Student: The target is a GNAT family N-acetyltransferase from Trebonia sp., and the sequence may be one domain of it.
Target sequence: MRQRAEPSRPPDEIDAGAAVLRRWLVADLEASCDAVLASLEHLRPWMPWVADFSRASQAEYLAGCEREWQSAESFNYAMLVDGAIAGSAGLMARIGPGGLEIGYWVHPAYTRRGLATASSAALTGQAFALPGIDRVQIVHDELNVASGGVPRKLGFTATGRRPLDHKPLGGTGIGVVWEMTRPQWHETVCR
Starting binder, the first template: MTPAQRAKVAEFKRLFKEAFDRGLEPLEAVREIYKSLTDPADKKLFEKKLRKIFGSSSTLEAAMQ

The predicted pose of the binder on its target:
């Protein structure tokens, strides 16, 4: 019997200032493929999934985004700038109970405009607005120094290192783990 | 900001701390604090701070109804 209480979810759309985050939809297939194809060389050193990218793999990803939104396992968004897809950001339940991980990529024409930082700031607030979430993490390969600037700017703490599930071409496969706890985030709000 | 606005932002921060110390969830705290404000200028200043914390969304707007 389905219980009357539904799992809490972040909003379908969040205006993060530098970008609008709108949940990925199956209908985004063509536009998202165009954005990823334009970004392949930029993403290839860091994003292992790019190596086998195809229209079929993107359709599967978007269908997965819909399923995981419904199960509250992941909340994945297109980053929109003036309606154009400029990247992706999401909250994923893959670091254990009470934790959400933020992931993102940015289309090369839109880099250095603060999109990843603005998106991650908004998603951090949304994560802590969900009941039961006590920490948020951002993880990047140790050689992807530019990506580490995002959690540093947001006041996350580097808490350790872990093997990445897949070694990126441009990296070592060792991830730097950045974390924001609920008490730290409360301090940010109160200070 | 003016010194008066800065003092109001400091007061919002204290109200959040009090709410969190009582165990309120973030959007519950927003709702409680927003209801306590009577001056339209204070409400607008509070809304501006909230949008920096959460981004703008229908969920945040509903908490301020």
The structures are computed, and so is every effect, which comes from a structure prediction model's view of the interface and has no laboratory test behind it. The first variant carries two replacements, F20Y in helix 1 and P26E at the start of helix 2. How does it compare with the template?

Tutor: The pair is predicted to be strongly deleterious, so the template stays as it is. In the template, the binder's Phe20 packs against target residues His186, Val189 and Cys190, while its Pro26 rests on Ala129 and Trp185. With Tyr20 and Glu26 the model no longer places the binder with confidence, so no new contacts can be read. Both replacements add polarity to nonpolar contacts, which may be the problem, but the variant cannot say which one matters more.

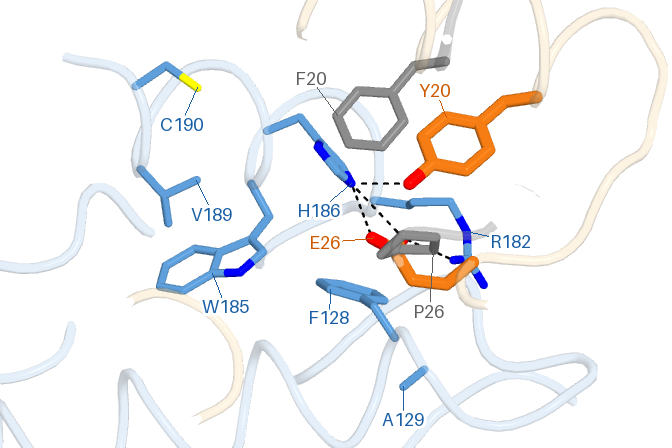
Close-up of F20Y and P26E with target residues Phe128, Ala129, Arg182, Trp185, His186, Val189 and Cys190; the old side chains are gray, the new ones orange and the target's residues blue. Only one of the repeated predictions is pictured each time, with dashes for its possible hydrogen bonds; the text counts only contacts that most of the models share.

Student: Next is K49R, in helix 3. Lysine and arginine are both long and positively charged. Does the exchange register at all?

Tutor: It does: K49R is predicted to be beneficial, and Arg49 joins the template. Lys49 makes only marginal contact with the target's Val189, whereas the side chain of Arg49 hydrogen-bonds to that residue's backbone. A likely reason is that arginine's guanidinium group offers more ways to hydrogen-bond than lysine's single amine.

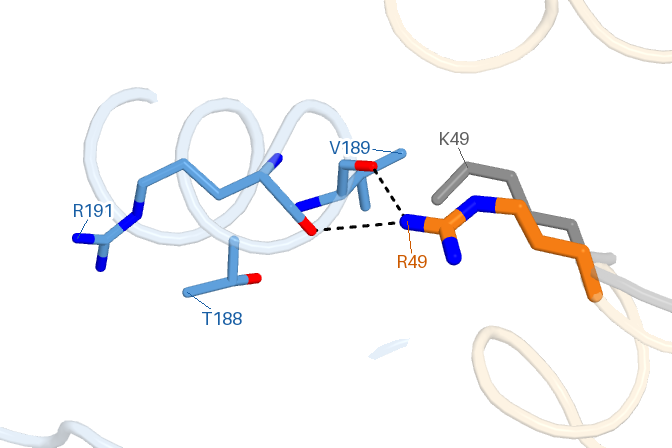
Close-up of K49R with target residues Thr188, Val189 and Arg191.

Student: Staying in helix 3, what about I53L? The two side chains have the same atoms, branched differently.

Tutor: I53L is predicted to be neutral, and the template keeps Ile53. Isoleucine packs on the target's Trp185 and Val189; leucine keeps Val189 but loses Trp185. Since both are nonpolar and equal in size, the position plausibly accepts either, even with one contact fewer.

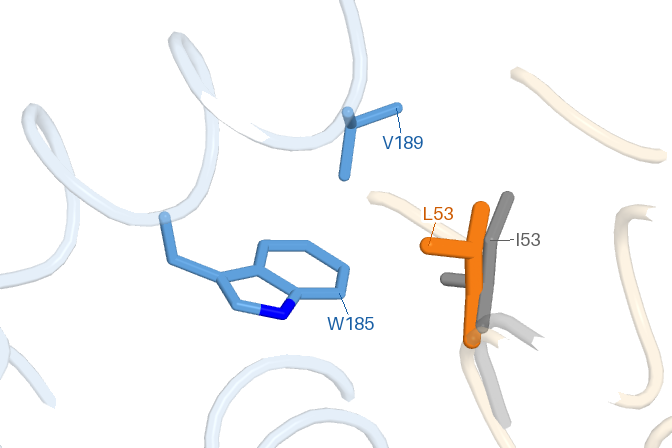
Close-up of I53L with target residues Trp185 and Val189.

Student: Now a double variant, F20W in helix 1 with L27I in helix 2. Both keep the side chains nonpolar or nearly so.

Tutor: Together they are predicted to be strongly deleterious, and neither is kept. Phe20 packs on the target's His186, Val189 and Cys190, and Leu27 on Ala129. The model offers no reliable placement for the variant, so what Trp20 and Ile27 would touch is unknown. Tryptophan's extra bulk may not fit where phenylalanine does, but L27I could equally be at fault.

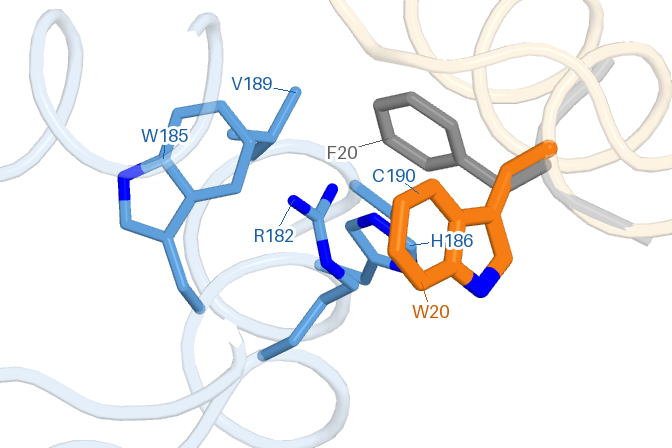
Close-up of F20W, laid onto the earlier design's pose, with target residues Arg182, Trp185, His186, Val189 and Cys190.

Student: Ser57 sits in the loop after helix 3. What does S57F do, putting a large aromatic ring in place of a small polar side chain?

Tutor: This variant is predicted to be strongly deleterious, and Ser57 remains. The serine packs on the target's Pro11, but Phe57 settles into no lasting contact with the target. The ring is probably too bulky for a spot that a small side chain fills.

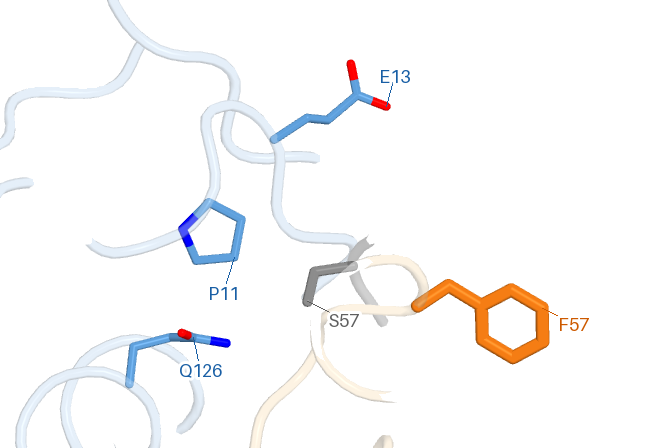
Close-up of S57F with target residues Pro11, Glu13 and Gln126.

Student: Then P26D at the start of helix 2, combined with S56A in the loop after helix 3. Could a charge do better at position 26 when it is aspartate?

Tutor: The combination is predicted to be strongly deleterious, so the template is unchanged. That is surprising from the contacts alone. Pro26 packs on the target's Trp185, while Asp26 forms a salt bridge with Arg182 and hydrogen bonds with Trp185 and His186. Ala56 keeps the backbone-to-backbone hydrogen bond that Ser56 makes with Asp15. The one loss elsewhere is the packing of the binder's Lys17 on Cys190, which hardly seems enough. The contacts leave this result largely unexplained, and the two replacements are not separated.

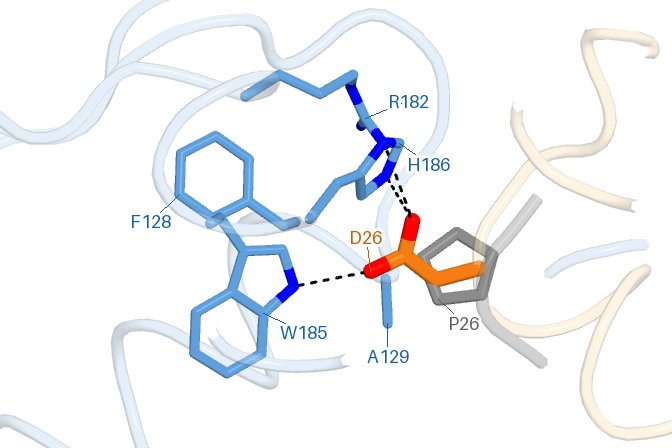
Close-up of P26D with target residues Phe128, Ala129, Arg182, Trp185 and His186.

Student: Lys17 is in helix 1. What happens with K17Y?

Tutor: K17Y is predicted to be strongly deleterious, and the lysine stays. Lys17 packs on the target's Cys190. With tyrosine there, the modelled complex is too uncertain to show what replaces that contact. Tyrosine swaps a flexible, charged chain for a rigid ring, and either change could be responsible.

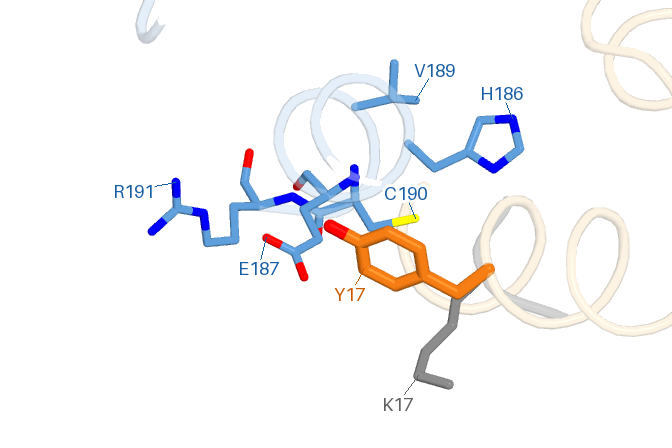
Close-up of K17Y, laid onto the earlier design's pose, with target residues His186, Glu187, Val189, Cys190 and Arg191.

Student: Back in helix 3, I53L returns, this time with F54E beside it. How does that pair do?

Tutor: It is predicted to be strongly deleterious, and both original residues are retained. Phe54 packs on the target's Gly125 and Trp185, and its backbone hydrogen-bonds to Gln126. Ile53 packs on Trp185 and Val189. The model cannot settle on a pose for the variant. Because I53L alone is neutral on this same template, F54E is the likelier cause, presumably because it puts a charge where an aromatic ring packs.

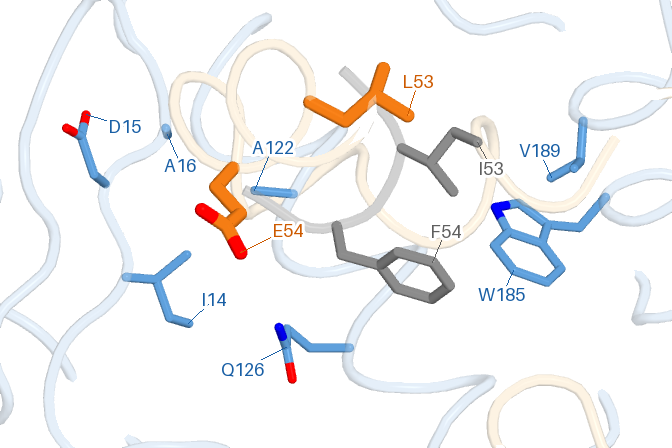
Close-up of I53L and F54E, laid onto the earlier design's pose, with target residues Ile14, Asp15, Ala16, Ala122, Gln126, Trp185 and Val189.

Student: What if Phe54 becomes a smaller nonpolar residue instead? This variant has F54V, along with K13D in helix 1.

Tutor: This pair, too, is predicted to be strongly deleterious, and neither replacement is adopted. Lys13 packs on the target's Cys190 and Arg191; Phe54 has the Gly125, Trp185 and Gln126 contacts already described. None of the variant's own contacts can be trusted. Valine is much smaller than phenylalanine and may leave the site underfilled, but K13D also reverses a charge, so the blame cannot be assigned.

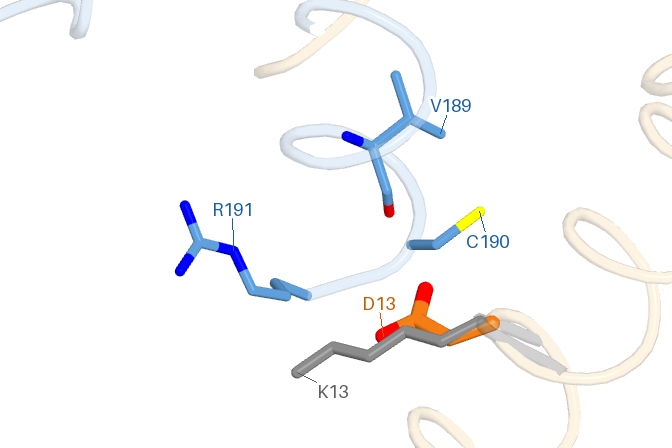
Close-up of K13D, laid onto the earlier design's pose, with target residues Val189, Cys190 and Arg191.

Student: L27G takes the whole side chain away from a position in helix 2. How much does the interface depend on it?

Tutor: A great deal, by this prediction: L27G is strongly deleterious, and Leu27 stays. The leucine packs on the target's Ala129, and Gly27 has no steady contact to offer in its place. The simplest inference is that a nonpolar side chain is needed here, though glycine can also loosen a helix.

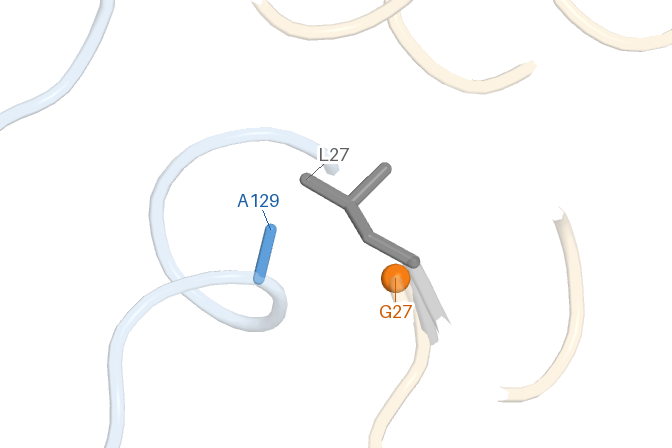
Close-up of L27G with target residue Ala129.

Student: Glu25 lies in the loop before helix 2. E25D keeps the negative charge and shortens the side chain by one carbon. Is that tolerated?

Tutor: No, E25D is predicted to be strongly deleterious, and glutamate is kept. Glu25 forms a salt bridge with the target's Arg182. For Asp25 the model gives no dependable pose, so whether that bridge survives is unclear. As the charge is the same, the shorter reach is the natural suspect.

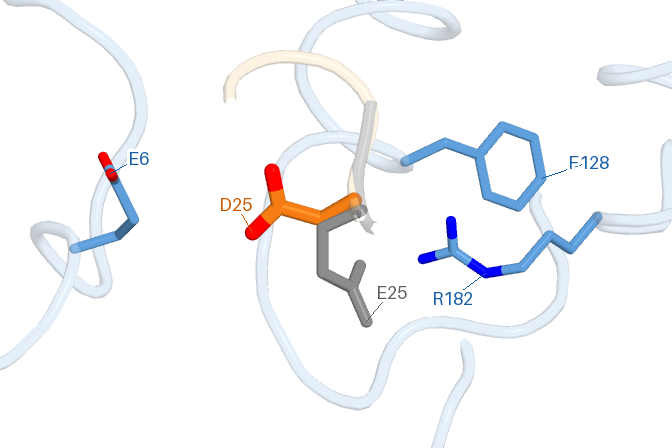
Close-up of E25D with target residues Glu6, Phe128 and Arg182.

Student: T59N comes next, at the beginning of helix 4. What does an amide do there?

Tutor: T59N is predicted to be beneficial, and Asn59 enters the template beside Arg49. Thr59 only grazes the target's Pro11, while Asn59 packs on it and hydrogen-bonds to Gln126. The binder's Ser57 also gains packing on Ile14 and a hydrogen bond to Gln126. An amide facing another amide is a good polar match, which probably helps.

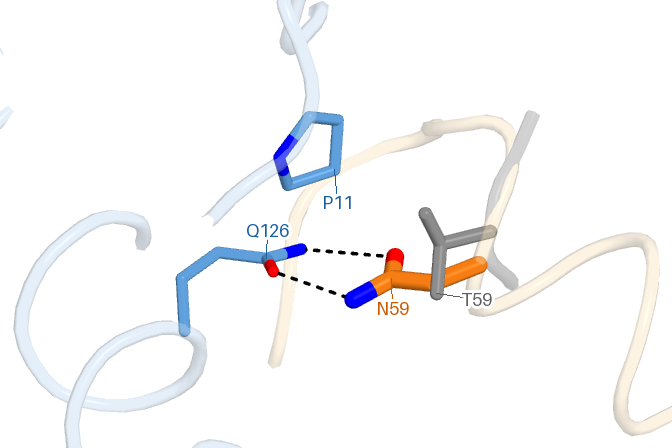
Close-up of T59N with target residues Pro11 and Gln126.

Student: If asparagine works there, does aspartate? N59D barely alters the size.

Tutor: N59D is predicted to be strongly deleterious, and Asn59 stays. The asparagine's packing on Pro11 and hydrogen bond to the target's Gln126 cannot be traced in the variant, whose pose is unreliable. With size nearly constant, the likely difference is the negative charge that replaces a neutral amide.

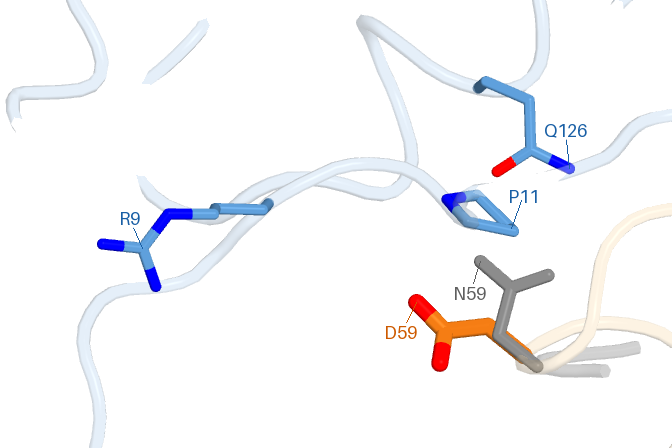
Close-up of N59D, laid onto the earlier design's pose, with target residues Arg9, Pro11 and Gln126.

Student: Two replacements in helix 1 now: K13M and F20H. What becomes of the template?

Tutor: It stands, because the pair is predicted to be strongly deleterious. Lys13 packs on the target's Cys190 and Arg191, and Phe20 on His186, Val189 and Cys190. The variant yields no pose firm enough to compare. Histidine is smaller and more polar than phenylalanine, which may suit this nonpolar packing poorly, yet K13M is not ruled out as a contributor.

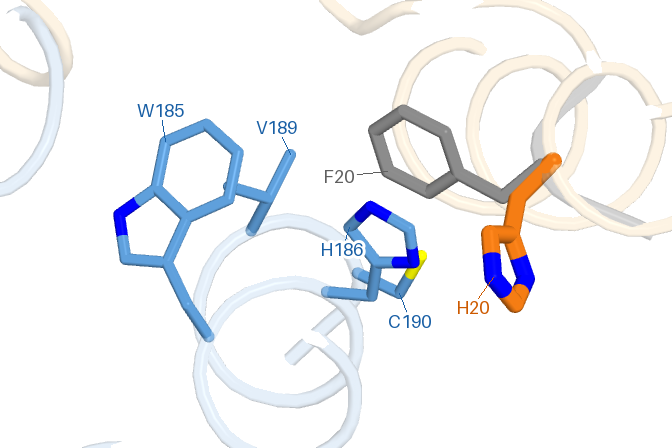
Close-up of F20H, laid onto the earlier design's pose, with target residues Trp185, His186, Val189 and Cys190.

Student: Position 26 has been given acidic residues so far. P26L, on its own, keeps it nonpolar. Does that solve the problem?

Tutor: It does not: P26L is predicted to be strongly deleterious, and proline remains. Pro26 packs on the target's Trp185, and no confident arrangement emerges with Leu26. Nonpolar character is evidently not enough. Proline's compact, rigid shape at the start of the helix may be what counts.

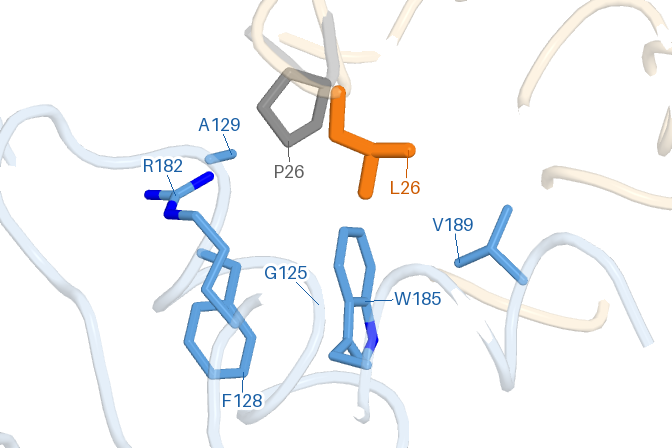
Close-up of P26L, laid onto the earlier design's pose, with target residues Gly125, Phe128, Ala129, Arg182, Trp185 and Val189.

Student: Then K13G in helix 1, together with I53L in helix 3. Glycine is usually unwelcome inside a helix, so what is the result?

Tutor: The pair is predicted to be beneficial, and both Gly13 and Leu53 move into the template. The contacts don't explain it. Lys13 packs on the target's Cys190 and Arg191, while Gly13 makes only slight contact with Val189 and Cys190. Leu53 keeps Val189 and gives up Trp185. I53L was neutral alone, which hints at K13G, but that test was made before Asn59 was present, so the credit stays open.

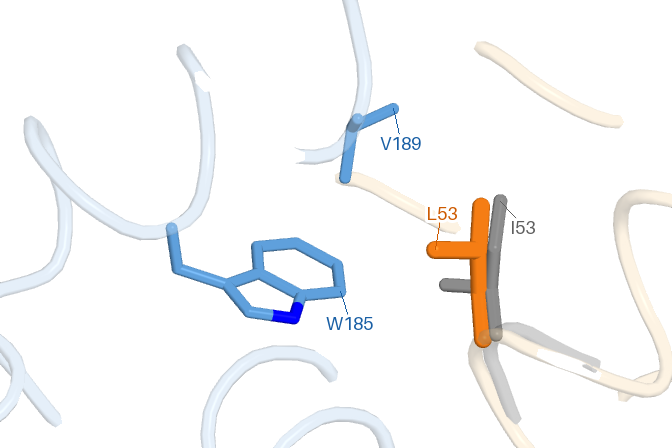
Close-up of I53L with target residues Trp185 and Val189.

Student: The next variant reverses one of those, L53I, and adds K52N next to it in helix 3. Is anything gained?

Tutor: Yes, the pair is predicted to be beneficial, so Asn52 and Ile53 are carried forward. Ile53 again packs on both Trp185 and Val189 of the target. Lys52 hardly meets Ala121, and Asn52 has no steady contact at all. The regained Trp185 packing may contribute, but the variant does not separate the two replacements.

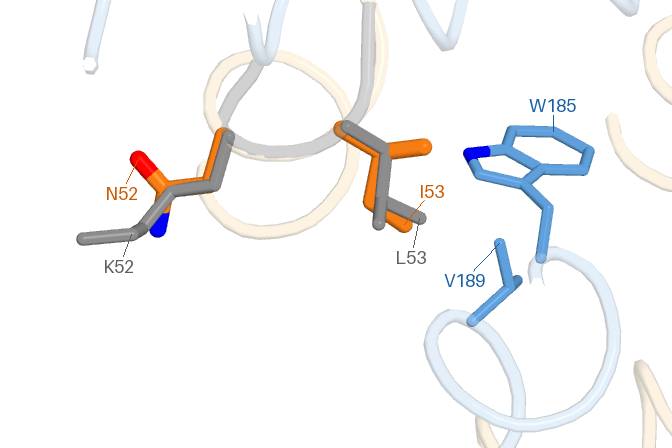
Close-up of K52N and L53I with target residues Trp185 and Val189.

Student: And G55N with S56K, both in the loop after helix 3?

Tutor: Together they are predicted to be strongly deleterious, and the loop keeps Gly55 and Ser56. Gly55 lies close to the target's Ile14, Asp15 and Ala122, and Ser56 shares a backbone-to-backbone hydrogen bond with Asp15. The model finds no secure pose for the variant. Two larger side chains may crowd this close approach, though which one does the harm is unresolved.

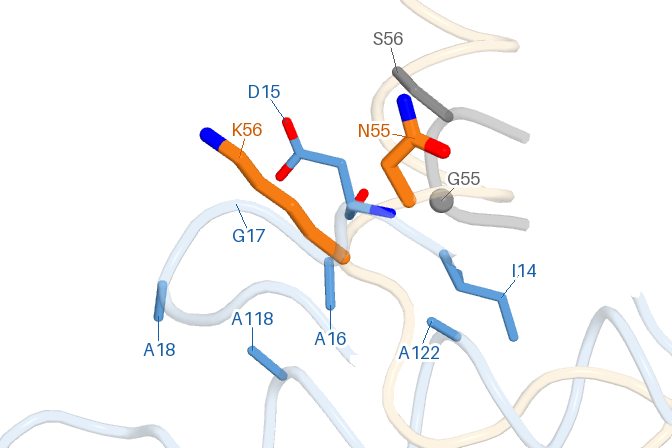
Close-up of G55N and S56K, laid onto the earlier design's pose, with target residues Ile14, Asp15, Ala16, Gly17, Ala18, Ala118 and Ala122.

Student: Which design is the overall best, then?

Tutor: It is the template as it now stands, with K13G, K49R, K52N and T59N relative to the start. It is predicted to be far better than the starting binder, with a confidently modelled interface.
Final binder sequence: MTPAQRAKVAEFGRLFKEAFDRGLEPLEAVREIYKSLTDPADKKLFEKRLRNIFGSSSNLEAAMQ

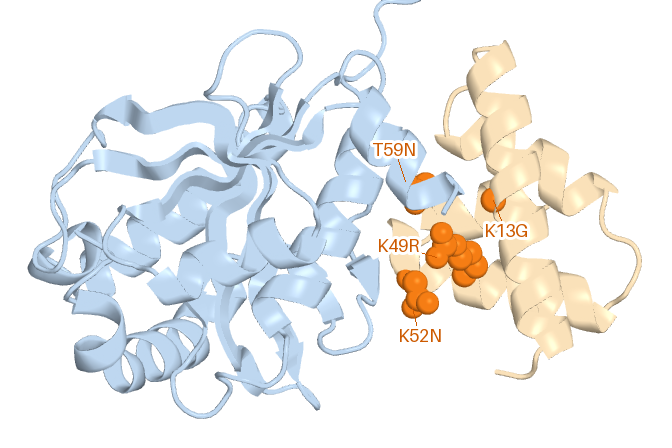
The whole final complex, with the target in pale blue, the binder in pale orange and the side chains that differ from the start as orange spheres.

Student: What does this target want from a binder?

Tutor: The predictions favor a nonpolar core with a few well-matched polar contacts around it. Phe20 and Phe54 meet the target's surface around Trp185, His186, Val189 and Cys190, and aromatic phenylalanine is the safe choice at both. Every alternative tried there failed, but always alongside another replacement, so the evidence is suggestive. Position 53 accepts isoleucine or leucine. Position 27 needs a side chain, and leucine is the one that holds up. Position 26 favors proline, since acidic residues failed in combination and leucine failed alone.

Among the polar positions, keep glutamate at 25 to face the target's Arg182, because even aspartate is predicted to fail. Arginine at 49 can reach the target's backbone; in the final model it hydrogen-bonds to Thr188, Val189 and Arg191. At 59, use neutral asparagine for Pro11 and Gln126, and avoid aspartate. Keep Ser57 small, and leave Gly55 and Ser56 alone, with the caveat that those two were changed together. Lys17 is best not exchanged for tyrosine. Lys13 and Lys52 seem dispensable, as the best design has glycine and asparagine there, but each arrived with a partner, so their separate effects remain unknown.